Interviewer: The target is a transferrin-binding protein-like solute binding protein from Mesorhizobium: MSATFEGKPWTASFTLAQTMQMGGKPMLNLSGTEQGFPTKTFNSMLALKDPNDLAGSYKLKTGSGANSANFNILDSGAMVGHVRFASGEIVIDKYDAAAKTISGHFSASGKDESGKPEELADGKFSGIQVTAQ

The starting design is a 78-residue minibinder: SKSAAEILEEALIEALQNAASVLADAVIEKSEDGVPSEADQEELKELYKEVIKELVKEVNRLLAEVRKAEAESGGDNN

Where do they meet?

Designer: Two binder helices lie across the target's strands. Helix 1 covers a largely polar patch around target N43, N70 and N72, helix 2 runs past target F14, L16 and M20, and the loop between them meets target Q35 and G36. Every structure and binding outcome here comes from computation rather than experiment.

Interviewer: The first step makes two mutations in helix 1, N to I at position 18 and D to F at position 25. What happens?

Designer: Binder N18 hydrogen-bonds to target N70 and N72, and D25 to target T39 and the G77 backbone. The variant is predicted to bind about as well, so the start stays. I18 rests against target M79 and H82, and F25 against target F37, T39 and L74 through G77. The added packing may offset the lost hydrogen bonds.

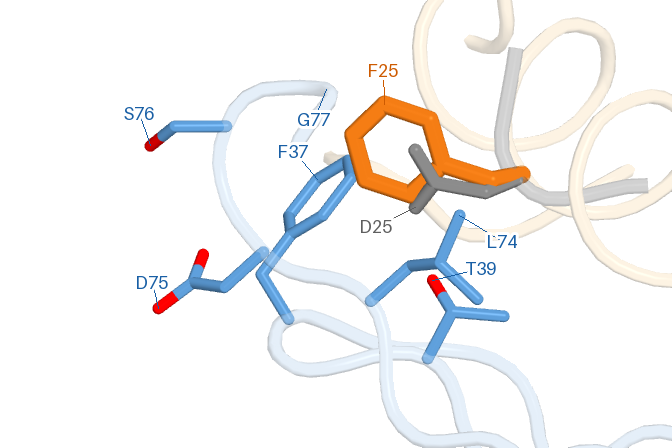
D to F at position 25, old side chain gray and new orange, with target F37, T39 and L74 through G77 in blue. In every panel, a dashed line is a polar contact in that particular model; the text counts only contacts that most of the models share.

Interviewer: What about V to E at position 56, with L to G at position 63?

Designer: In helix 2, V56 lies against target M20, while L63 grazes target G23. This pair is predicted to bind worse, with no reliable placement on the target. A charge beside methionine could be costly, as could a helix-loosening glycine.

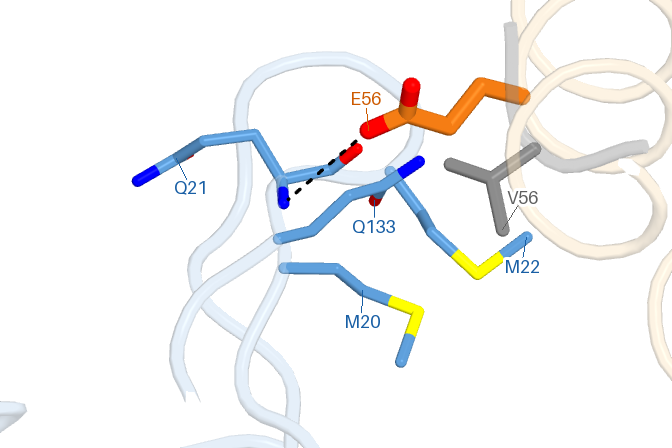
V to E at position 56, near target M20, Q21, M22 and Q133.

Interviewer: And R to S at position 67?

Designer: R67, late in helix 2, hydrogen-bonds to the backbone of target G23. Predicted binding hardly changes, and arginine stays. Serine makes no lasting contact, suggesting that this peripheral bond contributes little.

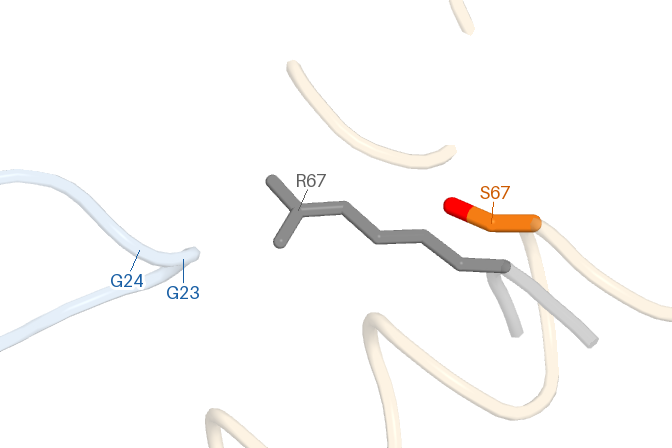
R to S at position 67, near target G23 and G24.

Interviewer: How does L to Y at position 44 fare?

Designer: L44, in helix 2, leans on target F14. Tyrosine is predicted to bind much the same and is not kept. It touches that same residue, so the larger side chain apparently adds little.

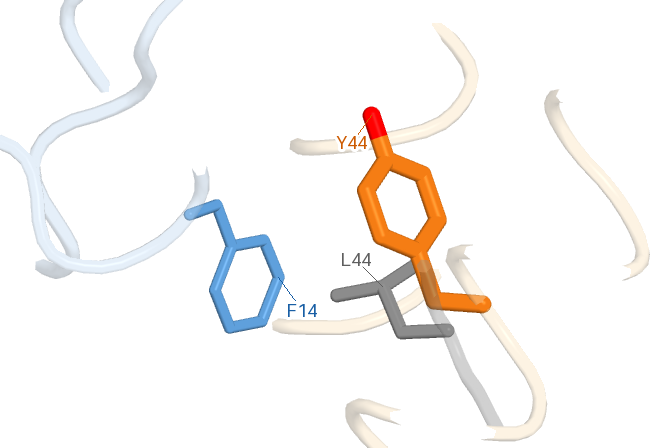
L to Y at position 44, beside target F14.

Interviewer: Next, N to Q at position 60 and L to M at position 63?

Designer: Binder N60 hydrogen-bonds to the backbone of target Q21 and G23, and L63 brushes the latter. The result is predicted to bind worse, and its position on the target is uncertain. Glutamine may be too long for those bonds, but either mutation could be responsible.

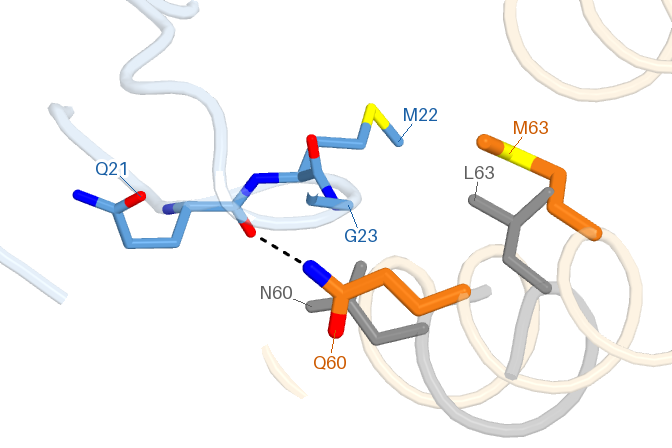
N to Q at position 60 and L to M at position 63, near target Q21, M22 and G23.

Interviewer: What of S to T at position 21, with L to K at position 63?

Designer: S21, in helix 1, hydrogen-bonds to target N43 and N72, while L63 sits at the rim by target G23. This variant is predicted to bind worse, with no dependable bound structure. Threonine's methyl group may crowd the site. However, every variant changing L63 has lost ground, always with a second mutation, so that leucine may matter too.

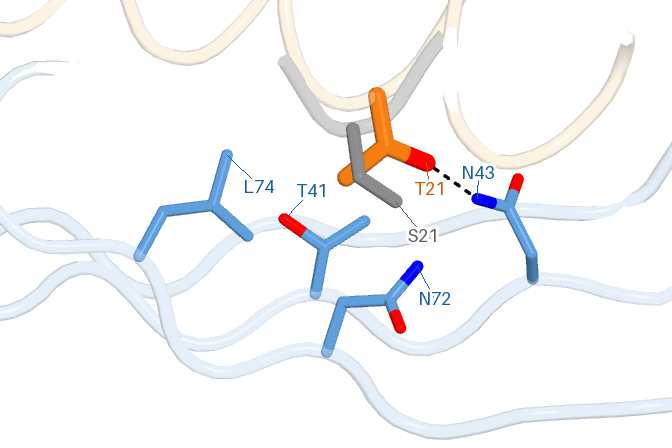
S to T at position 21, among target T41, N43, N72 and L74.

Interviewer: And Q to R at position 17, with K to Q at position 45?

Designer: Binder Q17 touches target N43 and hydrogen-bonds to target S68, and K45 lies on target F14. Together the mutations give a design predicted to bind worse, whose contacts cannot be trusted. Arginine may fit poorly against this uncharged patch, though its effect is not isolated.

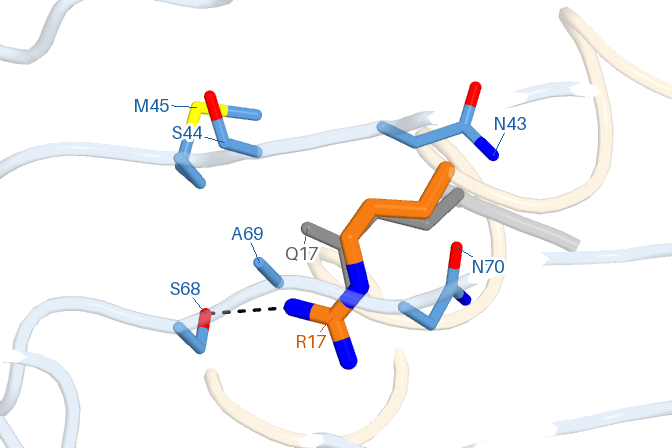
Q to R at position 17, facing target N43 through M45 and S68 through N70.

Interviewer: What about Q to M at position 17?

Designer: This replaces the same glutamine, beside target N43 and S68. Methionine is predicted to bind better, giving a new best design so far. It spans target N43 through M45 and S68 through N70, and its backbone hydrogen-bonds to target N43. A flexible, nonpolar side chain probably fills the space over these two strands more fully.

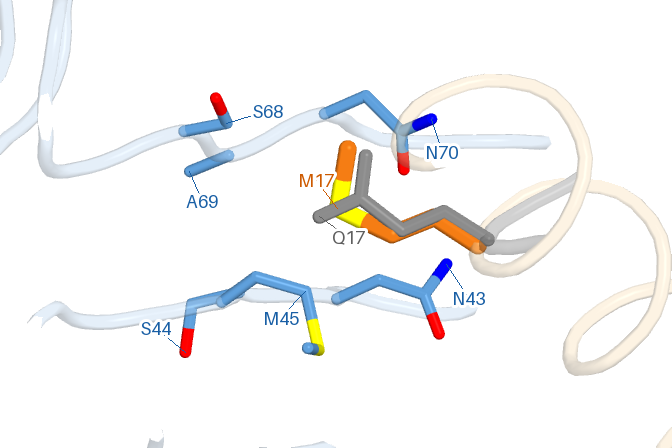
Q to M at position 17, facing target N43 through M45 and S68 through N70.

Interviewer: From there, M to R at position 17 and S to R at position 21?

Designer: M17 has that broad footprint, and S21 bonds to target N43 and N72. The double arginine is predicted to bind far worse and has no convincing placement. Two bulky, charged side chains are probably hard to bury at the center of the interface.

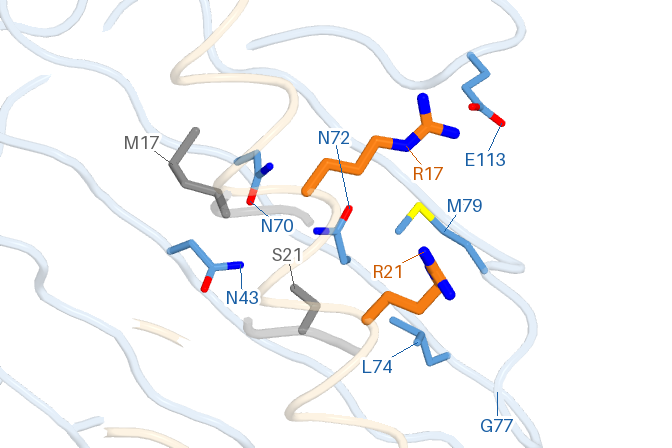
M to R at position 17 and S to R at position 21, laid onto the earlier design's pose near target N43, N70, N72 and L74.

Interviewer: How about E to D at both positions 9 and 14?

Designer: In helix 1, E9 forms a salt bridge with target K25, while E14 hydrogen-bonds to target N70 and H82 and touches target R84. With both shortened, the design is predicted to bind worse. The aspartates only skim the target, suggesting that the charge needs glutamate's reach at one or both positions.

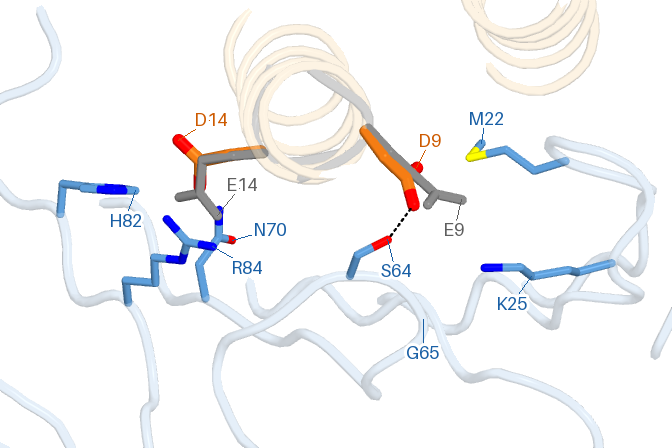
E to D at positions 9 and 14, near target K25, S64, N70, H82 and R84.

Interviewer: And I to V at position 28?

Designer: I28, near the end of helix 1, contacts target Q35, F37 and T39. Predicted binding is essentially level, so this step is not carried forward. Valine still reaches target Q35 and T39, which seems sufficient.

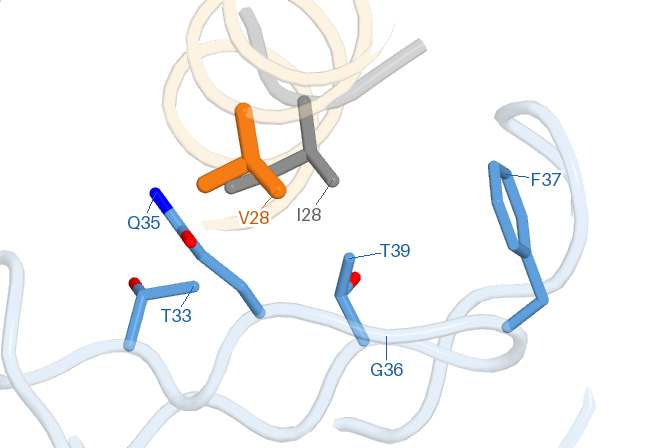
I to V at position 28, near target Q35, F37 and T39.

Interviewer: What follows from S to A at position 21, with K to R at position 49?

Designer: S21 bonds to target N43 and N72, and K49 lies against target L16 and Q18. The pair is predicted to bind about equally well and is set aside. A21 nestles against target T41 and N72, R49 retains target L16, and binder Y48 gains a hydrogen bond to target N43. Small size may matter more than the hydroxyl at position 21.

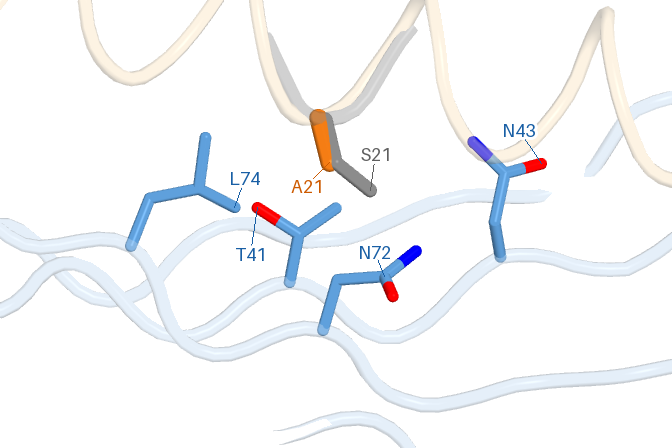
S to A at position 21, among target T41, N43, N72 and L74.

Interviewer: Next, L to F at position 44 and I to S at position 52?

Designer: In the best design so far, L44 has no consistent contact, and I52 only brushes target Q18 and Q133. This variant is predicted to bind better, and both mutations are kept. F44 settles against target F14 and L16, while S52 hydrogen-bonds to both glutamines. Each seems to match its neighbors' chemistry, but neither can take sole credit, and the earlier tyrosine suggests that a ring at 44 is not automatically enough.

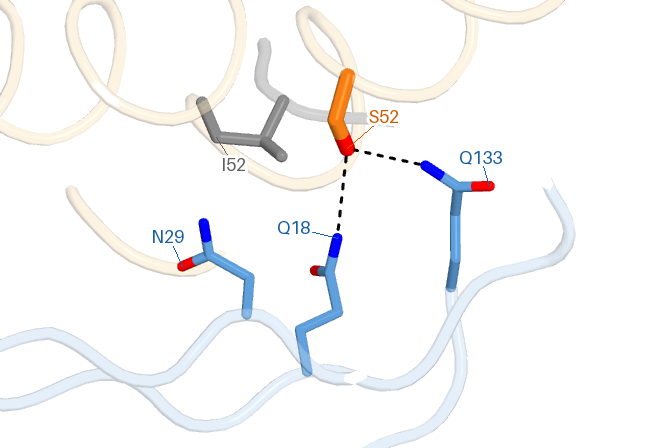
I to S at position 52, near target Q18, N29 and Q133.

Interviewer: What about I to V at position 13?

Designer: I13, in helix 1, sits against target M22 and M45. There is little change in predicted binding, and isoleucine stays. Valine touches both methionines too, probably preserving the useful packing.

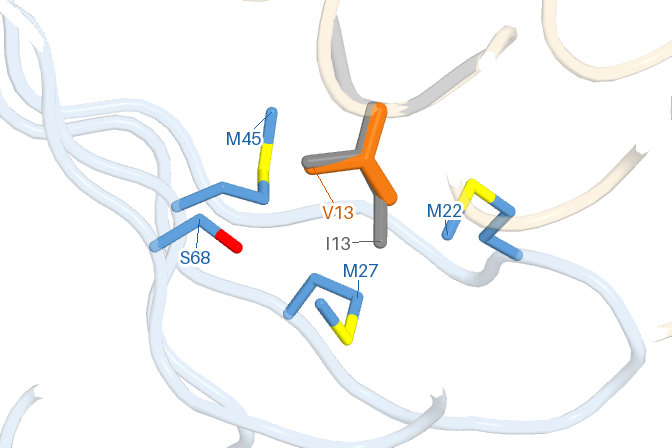
I to V at position 13, near target M22, M27 and M45.

Interviewer: And I to V at position 28, with D to G at position 33?

Designer: Here I28 touches target F14, Q35 and T39, while D33, in the loop, has no stable partner. The combination is predicted to bind better and becomes the best design so far. V28 keeps those contacts, G33 makes a backbone hydrogen bond with target G36, and binder V35 now meets target S13 and Q35. Valine alone made little difference in an earlier design, so glycine is the likelier cause, perhaps by letting the loop bend closer.

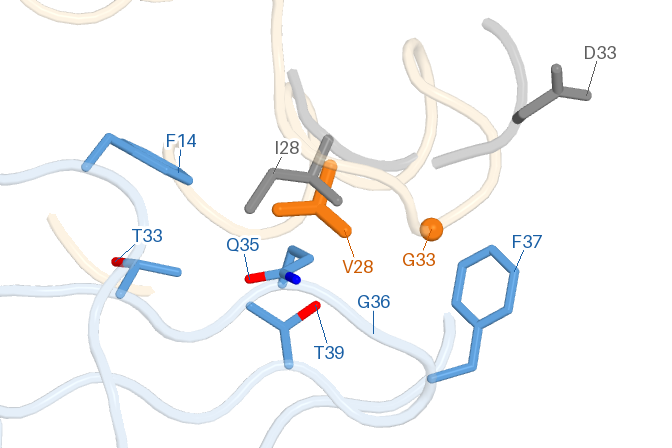
I to V at position 28 and D to G at position 33, near target F14, Q35, G36 and T39.

Interviewer: How about E to T at position 6, with I to W at position 13?

Designer: E6 touches target S64, and I13 target M22 and M45. This design is predicted to bind worse. T6 loses contact, and although W13 additionally reaches target M27, G65 and A66, binder M17 loses target M45. Tryptophan may crowd its neighbor, though the loss at position 6 could also count.

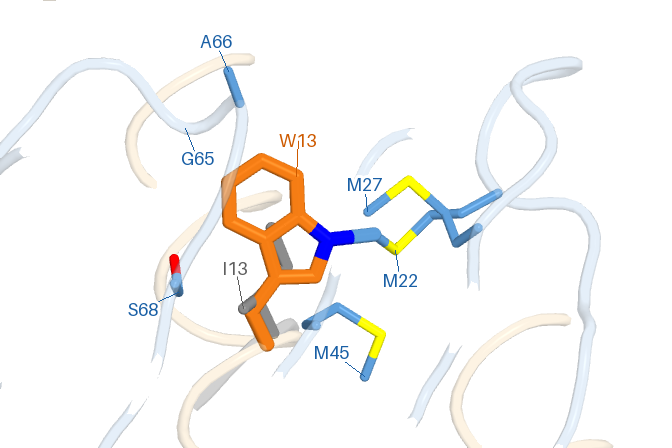
I to W at position 13, near target M22, M27, M45, G65 and A66.

Interviewer: What does Q to Y at position 41 do?

Designer: Q41, early in helix 2, rests on target F14. With tyrosine, the design is predicted to bind worse. It keeps that contact and adds a hydrogen bond to the backbone of target T15, so the contacts do not explain the decline.

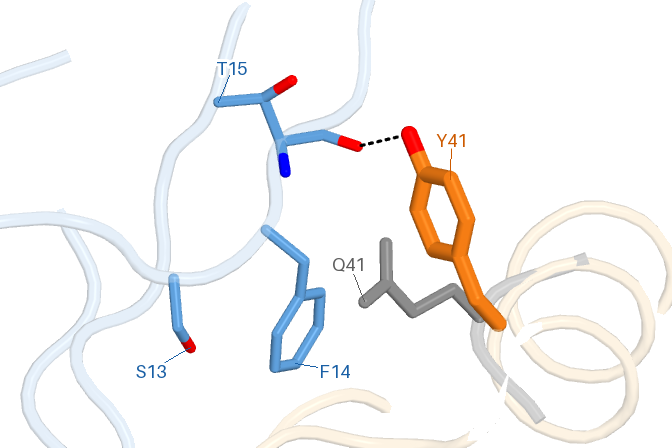
Q to Y at position 41, beside target S13, F14 and T15.

Interviewer: And P to A at position 36?

Designer: P36, in the loop, also rests on target F14. The alanine variant is predicted to bind worse. It retains that contact and gains a backbone hydrogen bond to target Q35, but binder G33 loses its bond and V35 its packing. Proline's rigidity probably holds the loop in shape.

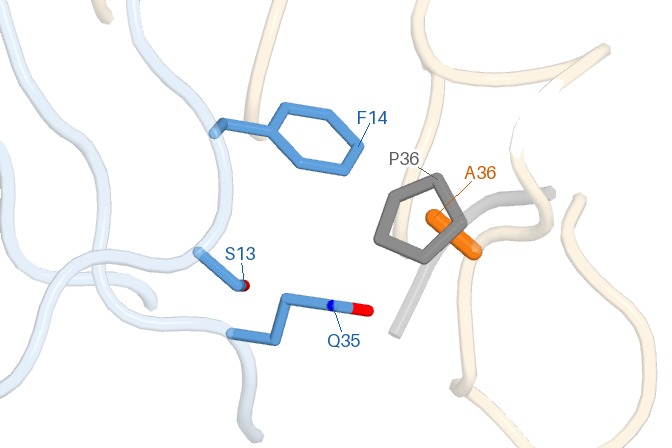
P to A at position 36, near target S13, F14 and Q35.

Interviewer: Which design comes out best overall?

Designer: The one carrying M17, V28, G33, F44 and S52. It is predicted to bind far better than the start, with a confidently modelled interface.

Its sequence is: SKSAAEILEEALIEALMNAASVLADAVVEKSEGGVPSEADQEEFKELYKEVSKELVKEVNRLLAEVRKAEAESGGDNN

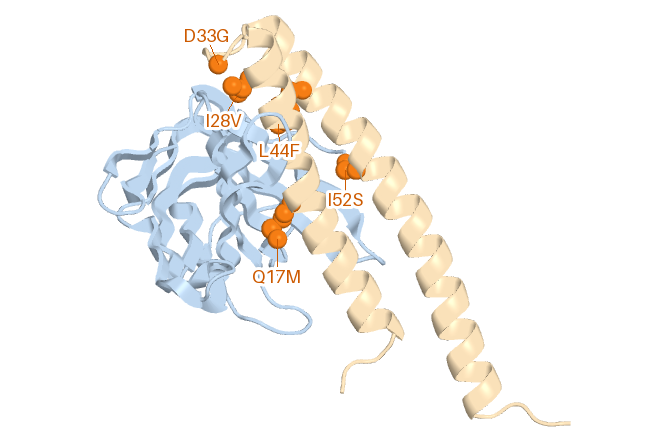
The final complex, target pale blue and binder pale orange, with side chains that differ from the start as orange spheres.

Interviewer: So what does this target want from a binder?

Designer: On helix 1, the predictions favor methionine at 17 across the strands, a small residue at 21, and moderate hydrophobic side chains at 13 and 28. Around these, glutamates at 9 and 14 reach target K25 and R84, while N18 and D25 supply hydrogen bonds. In the loop, they favor glycine at 33 with proline at 36. On helix 2, they favor phenylalanine at 44, against target F14 and L16, together with serine at 52, by target Q133.

They disfavor tyrosine at 41 and alanine at 36. With less certainty, because these mutations came in pairs, they also argue against arginine at 17, larger residues at 21, tryptophan at 13, shorter acids at 9 and 14, and disturbing binder V56, N60 or L63.